# Reading the interface between a minibinder and a SiaC family protein

The starting design is an 89-residue helical minibinder that lays its first and third helices against a helical face of the target. That target is a SiaC family regulatory phosphoprotein domain-containing protein from Bacteroidota, or possibly one domain of it.

Target sequence: MDSLIIEPTEFTPRINFDPENNLFEISGFSRPENVIGFYRPVLKWLDEFSDNVLSKNIDYNKNLLTVNLRMTYFNSASSKFILDILLEFMKYHSRGNEVLINWYYEEGDDEIQESGEEISDMLGYPFNFIPYQT

Starting binder sequence: SREEELRRELREDLEIILIIIFYRRDKLRRRKPGDPVAERIARGFERLADEIYDLLDNFDRFTPEELERLVDEAIDILVDLDDQIRAHR

Predicted starting complex, target first:
């Protein structure tokens, strides 16, 4: 299955979902003018990954899926879709995959850190919170 | 079919918005109990939830294009409510 690679724009994040390395990254700035149009293809790719890779390879359930969230800003509309994406990974976890969610935040950026804590609470799933310095 | 898949996705969008609504309403009431501005915003979340429940009850009466517009409008209202919380902090 091919990787999903979406290059960033001024208002949309970078997406890099790599099924060969089990590494799924979302990074940057998210305030899309058409938030549904931007994120729907990402969710569709995850459905295809589930159907074509995870459900067809029983040994794949032993692999760790690593999800990296490296956001510098995202609005409330984007937060709904970030939650939607992470709920897909929770479905994978319930089926037996190990899932690690790394939430990166700049030290002192209380808004990004709090957003990660809220999403973790809504999911009922612990994130690995990783501070970094500018 | 593509239409059935799209309808399923739009129903899921509404259900996810409800999860966010109830989480943020409850958090707001816990952080600012008895605050009249916070209570007004919390009731805004409840009105949006009621609109979404009405939409889900009548879901099959809408075309996919109508549903996409209604989901987009619900997201816009959610954004506005969250902006009101941020301005009240």
């Amino acid at each position: 299955m091919d990787s999903l690679i979406i290059e960033p724009t001024e208002f949309t994040p970078r997406i890099n979902f790599d099924p060969e390395n089990n590494l799924f990254e979302i990074s940057g700035f998210s305030r899309p003018e058409n938030v549904i149009g931007f994120y729907r293809p990402v969710l569709k790719w995850l459905d295809e990954f589930s159907d074509n890779v995870l459900s067809k390879n029983i040994d794949y359930n032993k692999n760790l899926l690593t999800v990296n969230l490296r956001m510098t800003y995202f609005n409330s509309a984007s937060s709904k879709f970030i939650l939607d994406i992470l709920l897909e990974f929770m479905k994978y976890h319930s089926r037996g995959n190990e899932v690690l969610i790394n939430w990166y935040y700049e030290e002192g950026d209380d808004e990004i850190q709090e957003s990660g804590e809220e999403i973790s609470d809504m999911l009922g799933y612990p994130f690995n919170f990783i501070p970094y310095q500018t | 079919s593509r239409e059935e898949e799209l309808r399923r996705e739009l129903r899921e969008d509404l259900e996810i918005i409800l999860i966010i609504i109830f989480y943020r309403r409850d958090k707001l009431r816990r952080r600012k109990p008895g605050d009249p501005v916070a209570e007004r915003i919390a009731r805004g979340f409840e009105r949006l939830a009621d609109e979404i429940y009405d939409l889900l009850d009548n879901f099959d009466r809408f075309t996919p294009e109508e549903l996409e517009r209604l989901v987009d409008e619900a997201i816009d209202i959610l954004v506005d409510l969250d902006d009101q919380i941020r301005a009240h902090r």

On binder helix 1, Ile16, Ile17, Ile19, Ile20 and Tyr23 cover a patch around target Lys80, Leu83, Leu87 and Met122, with salt bridges at either end. On helix 3, binder Ile75 and Val79 rest near target Ala77, while binder Asp82 hydrogen-bonds to target Ser76.

Every structure and outcome here comes from computation, and none from measurement. Each design makes one substitution in the parent sequence, meaning the best binder so far, and is compared with it.

## 1. p.Asp82Gly

Binder Asp82, on helix 3, rests against target Ser76 and hydrogen-bonds to it. After p.Asp82Gly, the binder is predicted to hold the target more loosely than the parent sequence does.

Glycine makes no steady contact, and the salt bridge from binder Arg86 to target Glu111 disappears. Binder Arg24 picks up a hydrogen bond to target Ser76, apparently too little compensation. Glycine's flexibility may also weaken the helix. Asp82 stays.

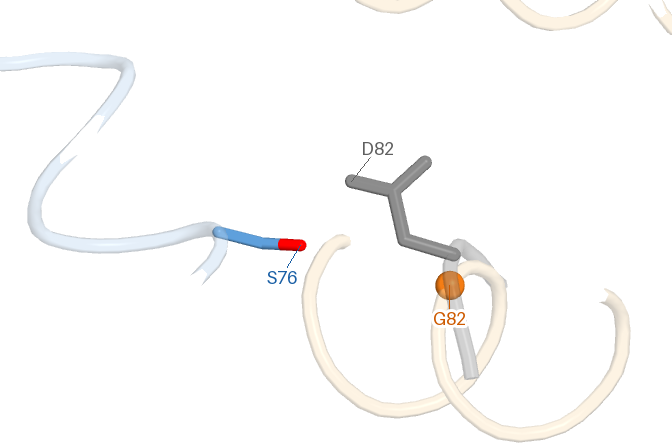
Binder p.Asp82Gly beside target Ser76, with the old side chain in gray, the new residue in orange and the target in blue. Here and below, any dashes link polar atoms that lie close in one sampled model; a bond that most other predictions lack is treated as absent in the text.

## 2. p.Arg89Lys

Arg89, in the binder's terminal loop, only grazes target Glu111 and Glu114. Within the binder, p.Arg89Lys leaves predicted affinity essentially unaltered.

Lysine finds no lasting partner. The charge is conserved and there is little contact to lose, which probably explains the tie. The parent sequence is kept.

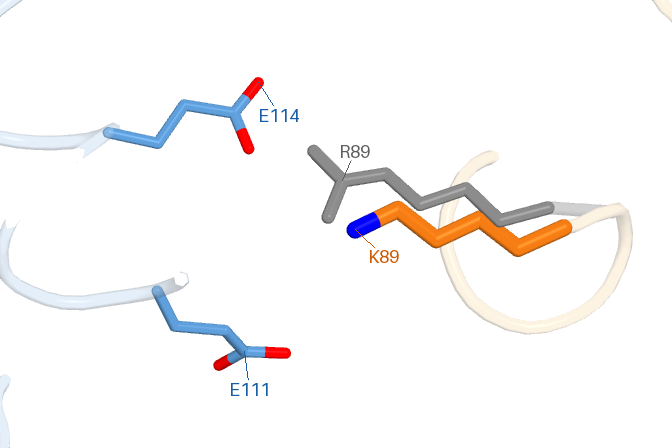
Binder p.Arg89Lys with target Glu111 and Glu114.

## 3. p.Arg24Leu

Binder Arg24 reaches from helix 1 to hydrogen-bond with target Ser79. With p.Arg24Leu in place, modelled binding falls sharply.

Leucine merely brushes target Ser76. Binder Tyr23 leaves target Asp121 and hydrogen-bonds to target Glu118, while binder Val79 loses target Ser76. A salt bridge appears between binder Asp83 and target Arg31. A shorter, nonpolar side chain seems ill suited to these polar surroundings, and Arg24 is retained.

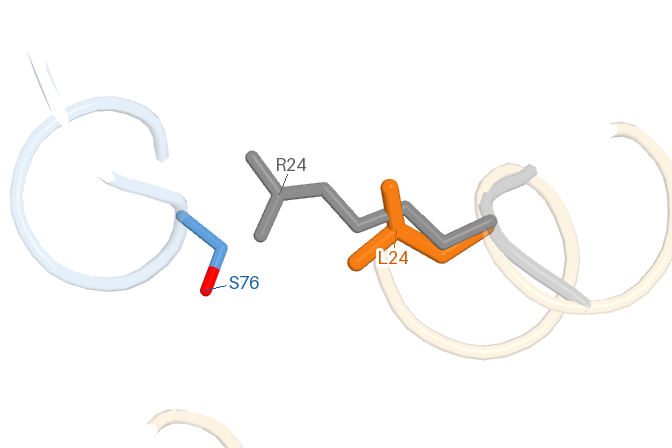
Binder p.Arg24Leu near target Ser76, with the old binder laid onto the new pose.

## 4. p.Ile20Ser

Binder Ile20, on helix 1, nestles against target Lys80 and Leu83. In silico, the p.Ile20Ser variant's predicted affinity declines steeply relative to the parent sequence.

No reliable binding arrangement emerges, so serine's contacts cannot be described. A small polar residue presumably fails to cover the target's leucine and the hydrocarbon stem of its lysine. The substitution is dropped.

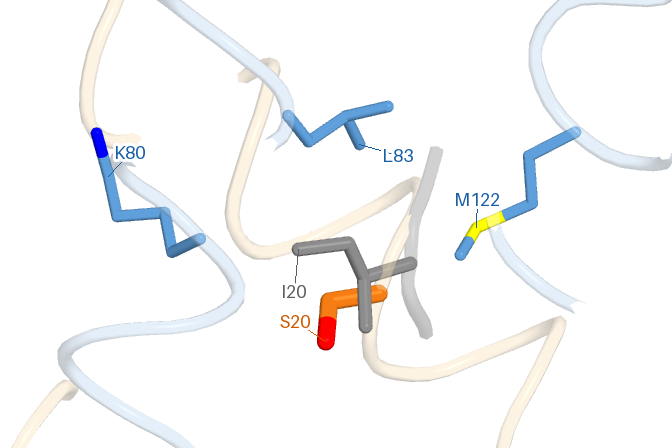
Binder p.Ile20Ser with target Lys80, Leu83 and Met122.

## 5. p.Ile75Met

On helix 3, binder Ile75 sits against target Ile36, Ala77 and Phe81. With p.Ile75Met included, the binder is expected to track the parent sequence closely.

Methionine keeps target Ile36 and Phe81 while giving up Ala77. Its flexible, nonpolar chain seems an adequate replacement without offering anything extra, so Ile75 remains.

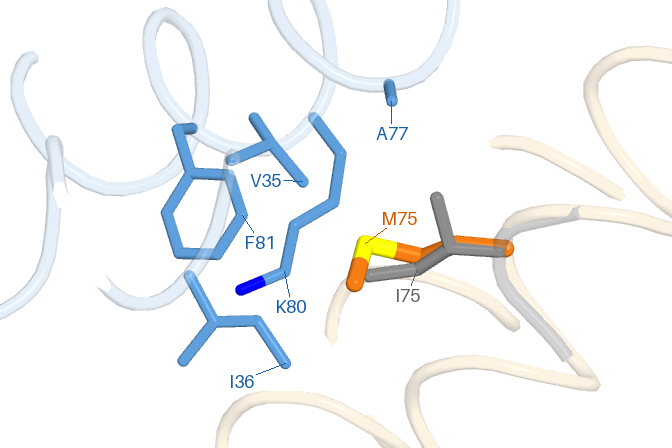
Binder p.Ile75Met among target Val35, Ile36, Ala77, Lys80 and Phe81.

## 6. p.Ile20Trp

This design places the largest side chain where binder Ile20 meets target Lys80 and Leu83. After p.Ile20Trp, the modelled binder grips the target less tightly than the parent sequence does.

Tryptophan touches target Ser79, Leu83, Ile119 and Met122, and binder Leu6 and Val71 gain contacts elsewhere. However, neither position 20 nor binder Asp13 now packs against target Lys80, and binder Arg24 loses its hydrogen bond to target Ser79. The ring may be too bulky to let its neighbours settle. Ile20 stays.

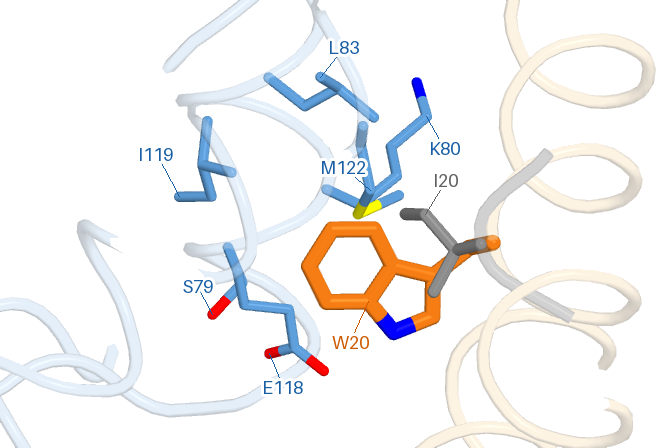
Binder p.Ile20Trp with target Ser79, Lys80, Leu83, Glu118, Ile119 and Met122.

## 7. p.Ile20Phe

A smaller aromatic residue now replaces binder Ile20 over target Lys80 and Leu83. The p.Ile20Phe change makes no appreciable difference to computed affinity.

Phenylalanine keeps both partners and adds target Ser79 and Met122. Binder Arg24 again loses its bond to target Ser79, so that loss alone is unlikely to explain the p.Ile20Trp or p.Arg24Leu results. The site appears to accept moderate hydrophobic bulk. The parent sequence is unchanged.

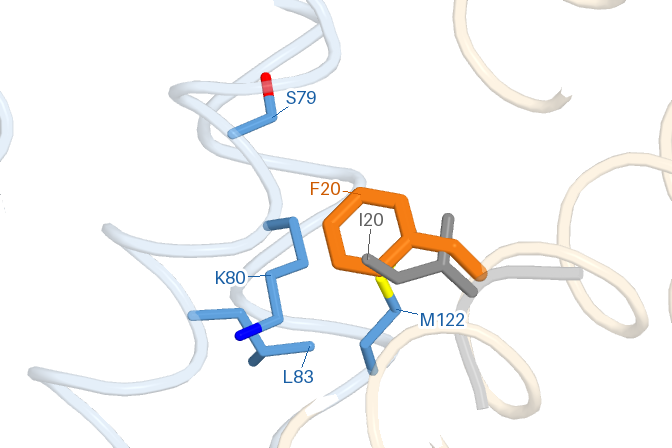
Binder p.Ile20Phe with target Ser79, Lys80, Leu83 and Met122.

## 8. p.Ile75Trp

Tryptophan replaces binder Ile75, which contacts target Ile36, Ala77 and Phe81. With p.Ile75Trp in place, predicted binding falls.

The ring lies against target Ala77 and Lys80, and the binder shifts. It gains contacts around target Asn75 and Ser76, but binder Ile16 pulls away from target Asp84 and Leu87. A space that accommodates flexible methionine probably cannot take a large, rigid ring. Ile75 is kept.

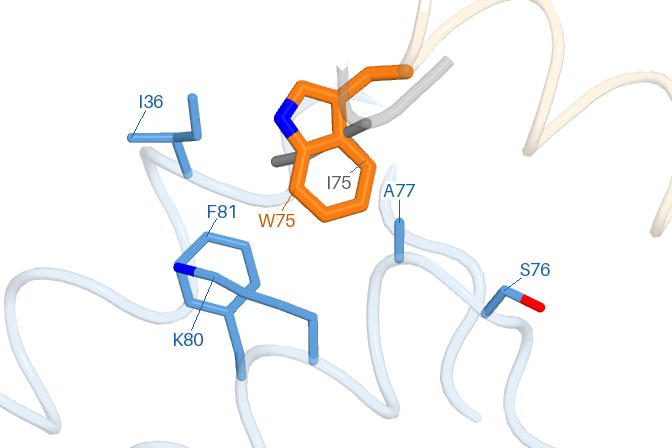
Binder p.Ile75Trp among target Ile36, Ser76, Ala77, Lys80 and Phe81.

## 9. p.Glu12Arg

Binder Glu12, on helix 1, has no steady target contact, and this substitution reverses its charge. The p.Glu12Arg variant's computed affinity improves greatly over the parent sequence.

Arginine forms salt bridges with target Asp84 and Glu88 and hydrogen-bonds to the backbone of that aspartate. The likely reason for the gain is that a complementary charge replaces a negative one beside an acidic patch. This design becomes the parent sequence.

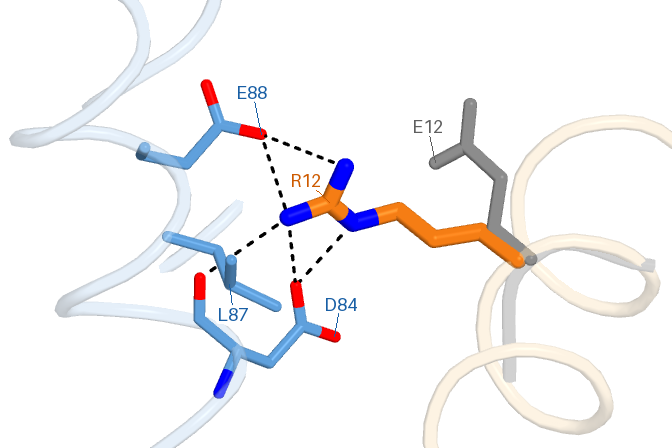
Binder p.Glu12Arg with target Asp84, Leu87 and Glu88.

## 10. p.Asp72Met

In the current parent sequence, binder Asp72 on helix 3 only skims target Ile36. As long as p.Asp72Met is included, the binder is predicted to outbind that parent.

Methionine settles onto target Val35 and Ile36, although binder Ile75 loses touch with the latter. A nonpolar side chain plausibly suits this hydrophobic spot better than a carboxylate, which is costly to remove from water. Met72 is carried forward with Arg12.

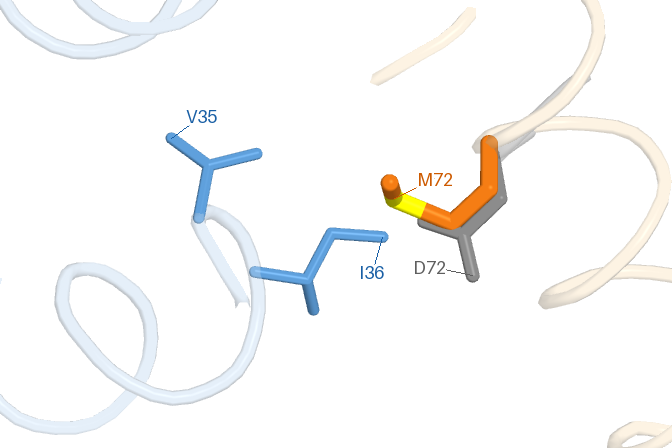
Binder p.Asp72Met beside target Val35 and Ile36.

## 11. p.Met72Ile

Binder Met72, covering target Val35 and Ile36, gives way to a shorter, branched residue. After p.Met72Ile, the binder is predicted to hold on about as tightly as the parent sequence does.

Isoleucine reaches only target Ile36, suggesting that nonpolar cover there matters more than the extra reach. Met72 remains.

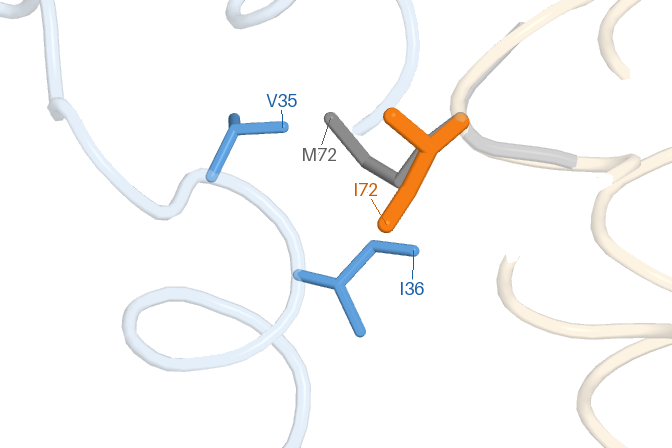
Binder p.Met72Ile beside target Val35 and Ile36.

## 12. p.Ile16Glu

Binder Ile16, on helix 1, presses against target Lys80, Leu83 and Asp84. Within the binder, p.Ile16Glu greatly decreases predicted affinity.

Glutamate forms a salt bridge with target Lys80 and touches target Leu87, but brings its negative charge close to target Asp84. Binder Arg12 loses its bridge to that aspartate, and binder Glu5 and Glu9 lose theirs to target Lys44. Repulsion and lost hydrophobic packing probably outweigh the new pairings, which include binder Glu68 with target Arg40. Ile16 stays.

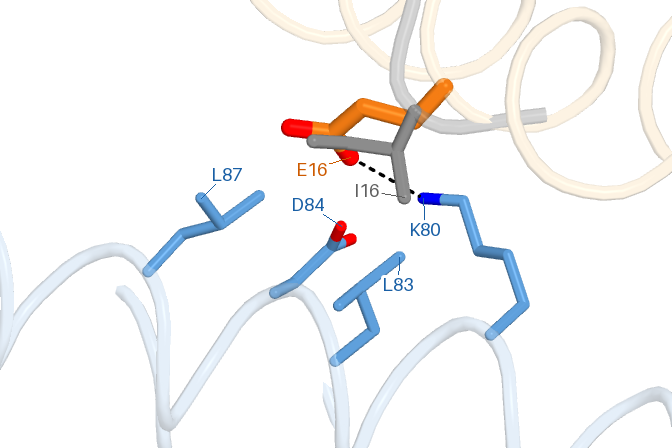
Binder p.Ile16Glu with target Lys80, Leu83, Asp84 and Leu87.

## 13. p.Leu10Phe

Binder Leu10, on helix 1, makes only glancing contact with target Arg40. With p.Leu10Phe in place, modelled binding rises.

Phenylalanine touches the same arginine just as lightly, so the contacts do not explain the gain. Better packing within the binder is one untested possibility. Phe10 joins Arg12 and Met72 in the parent sequence.

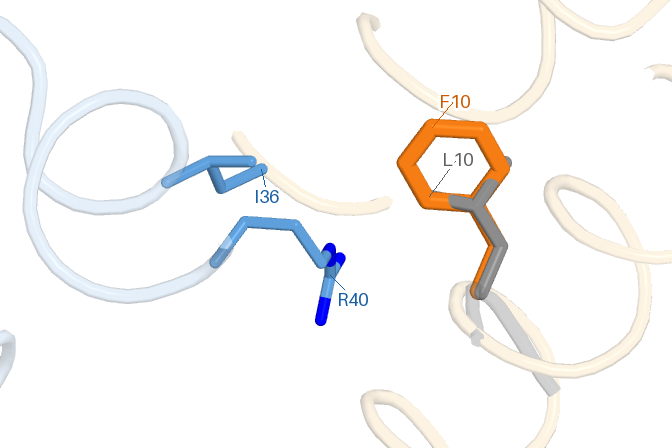
Binder p.Leu10Phe with target Ile36 and Arg40.

## 14. p.Glu9Asp

Binder Glu9, on helix 1, lies along target Arg40 and forms a salt bridge with it. In silico, the p.Glu9Asp variant's predicted affinity is on par with the parent sequence.

Aspartate still leans on target Arg40 but pairs its charge with target Lys44. Trading one basic partner for another seems to be an even exchange. Glu9 is retained.

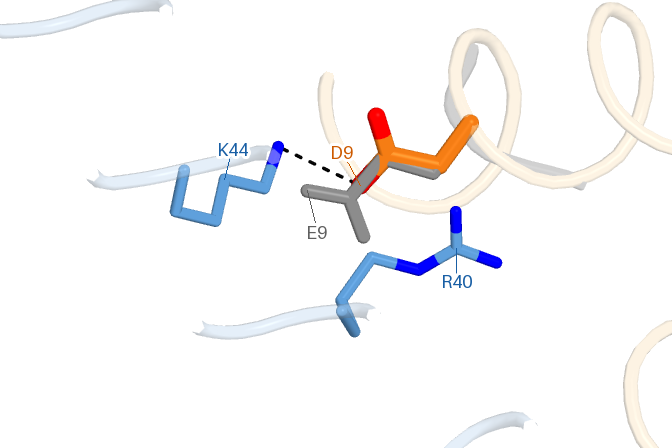
Binder p.Glu9Asp with target Arg40 and Lys44.

## 15. p.Tyr23Arg

Binder Tyr23, on helix 1, lies across target Glu118, Asp121 and Met122 and hydrogen-bonds to the aspartate. As long as p.Tyr23Arg is included, the binder is expected to underperform the parent sequence by a wide margin.

Arginine bridges to target Asp121 and still touches target Met122, but the ring's other packing is gone. Binder Lys27 and Arg31 gain bridges to target Glu111, while binder Glu5 and Glu9 lose target Lys44 and Arg40, respectively. The flat ring may help seat the whole helix in a way that charge pairing cannot. Tyr23 stays.

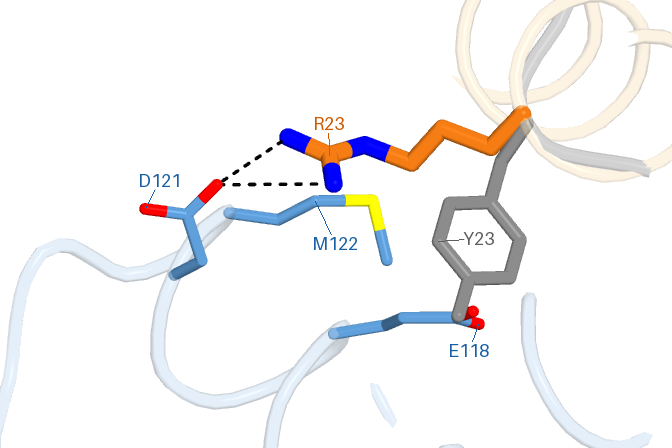
Binder p.Tyr23Arg with target Glu118, Asp121 and Met122, the old binder laid onto the new pose.

## 16. p.Phe45Leu

Binder Phe45 sits on helix 2 without a steady target contact. After p.Phe45Leu, the binder's predicted grip roughly matches that of the parent sequence.

Leucine does not engage the target either, and presumably serves the fold about as well. The substitution is not carried forward.

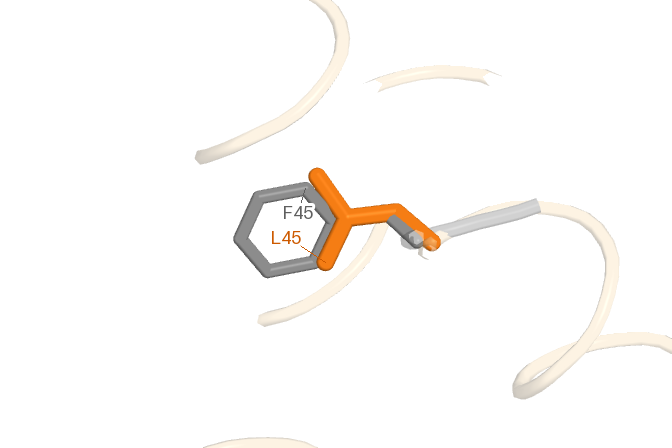
Binder p.Phe45Leu, with no target residue close enough to draw.

## 17. p.Glu5Asp

Early in helix 1, binder Glu5 forms a salt bridge with target Lys44. The p.Glu5Asp change leaves computed affinity about the same.

The shorter aspartate has no lasting partner, which suggests that this peripheral bridge contributes little. Glu5 remains.

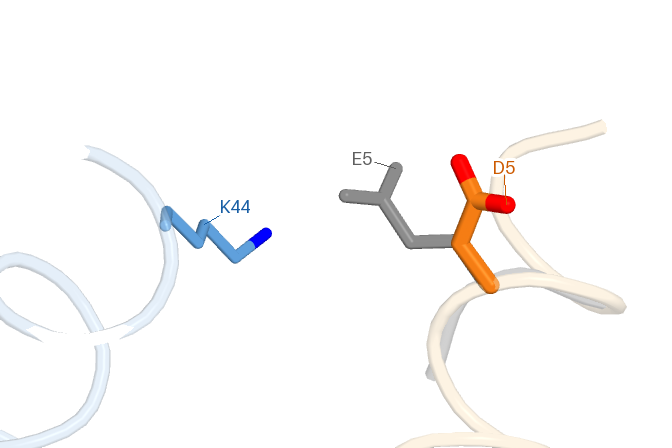
Binder p.Glu5Asp with target Lys44.

## What this target wants from a binder

The best design overall is design 13, which combines p.Leu10Phe, p.Glu12Arg and p.Asp72Met. Its predicted binding is far better than the starting design's, and its interface is modelled with confidence.

Final binder sequence: SREEELRREFRRDLEIILIIIFYRRDKLRRRKPGDPVAERIARGFERLADEIYDLLDNFDRFTPEELERLVMEAIDILVDLDDQIRAHR

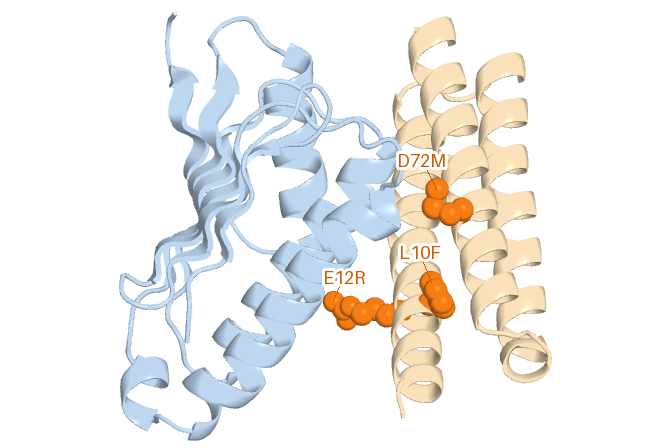
The final complex, with the target in pale blue, the binder in pale orange and side chains that differ from the start as orange spheres.

The predictions favor a hydrophobic centre on binder helix 1, with Ile16 and either isoleucine or phenylalanine at position 20 covering target Lys80 and Leu83, and Tyr23 lying across target Glu118, Asp121 and Met122. Around that centre, they favor binder Arg12 facing target Asp84 and Glu88, and the long, polar binder Arg24. Binder Phe10 also helps, for reasons the contacts leave open.

On helix 3, they favor methionine or isoleucine at binder positions 72 and 75, near target Ile36 and Ala77, and aspartate at position 82 to bond with target Ser76. Conservative substitutions at binder positions 5, 9, 45 and 89 make little predicted difference.

They disfavor an acid at binder position 16, serine at 20, tryptophan at 20 or 75, arginine at 23, leucine at 24 and glycine at 82. In these models, a new salt bridge pays off where it engages an idle position, but not where it replaces a well-packed side chain.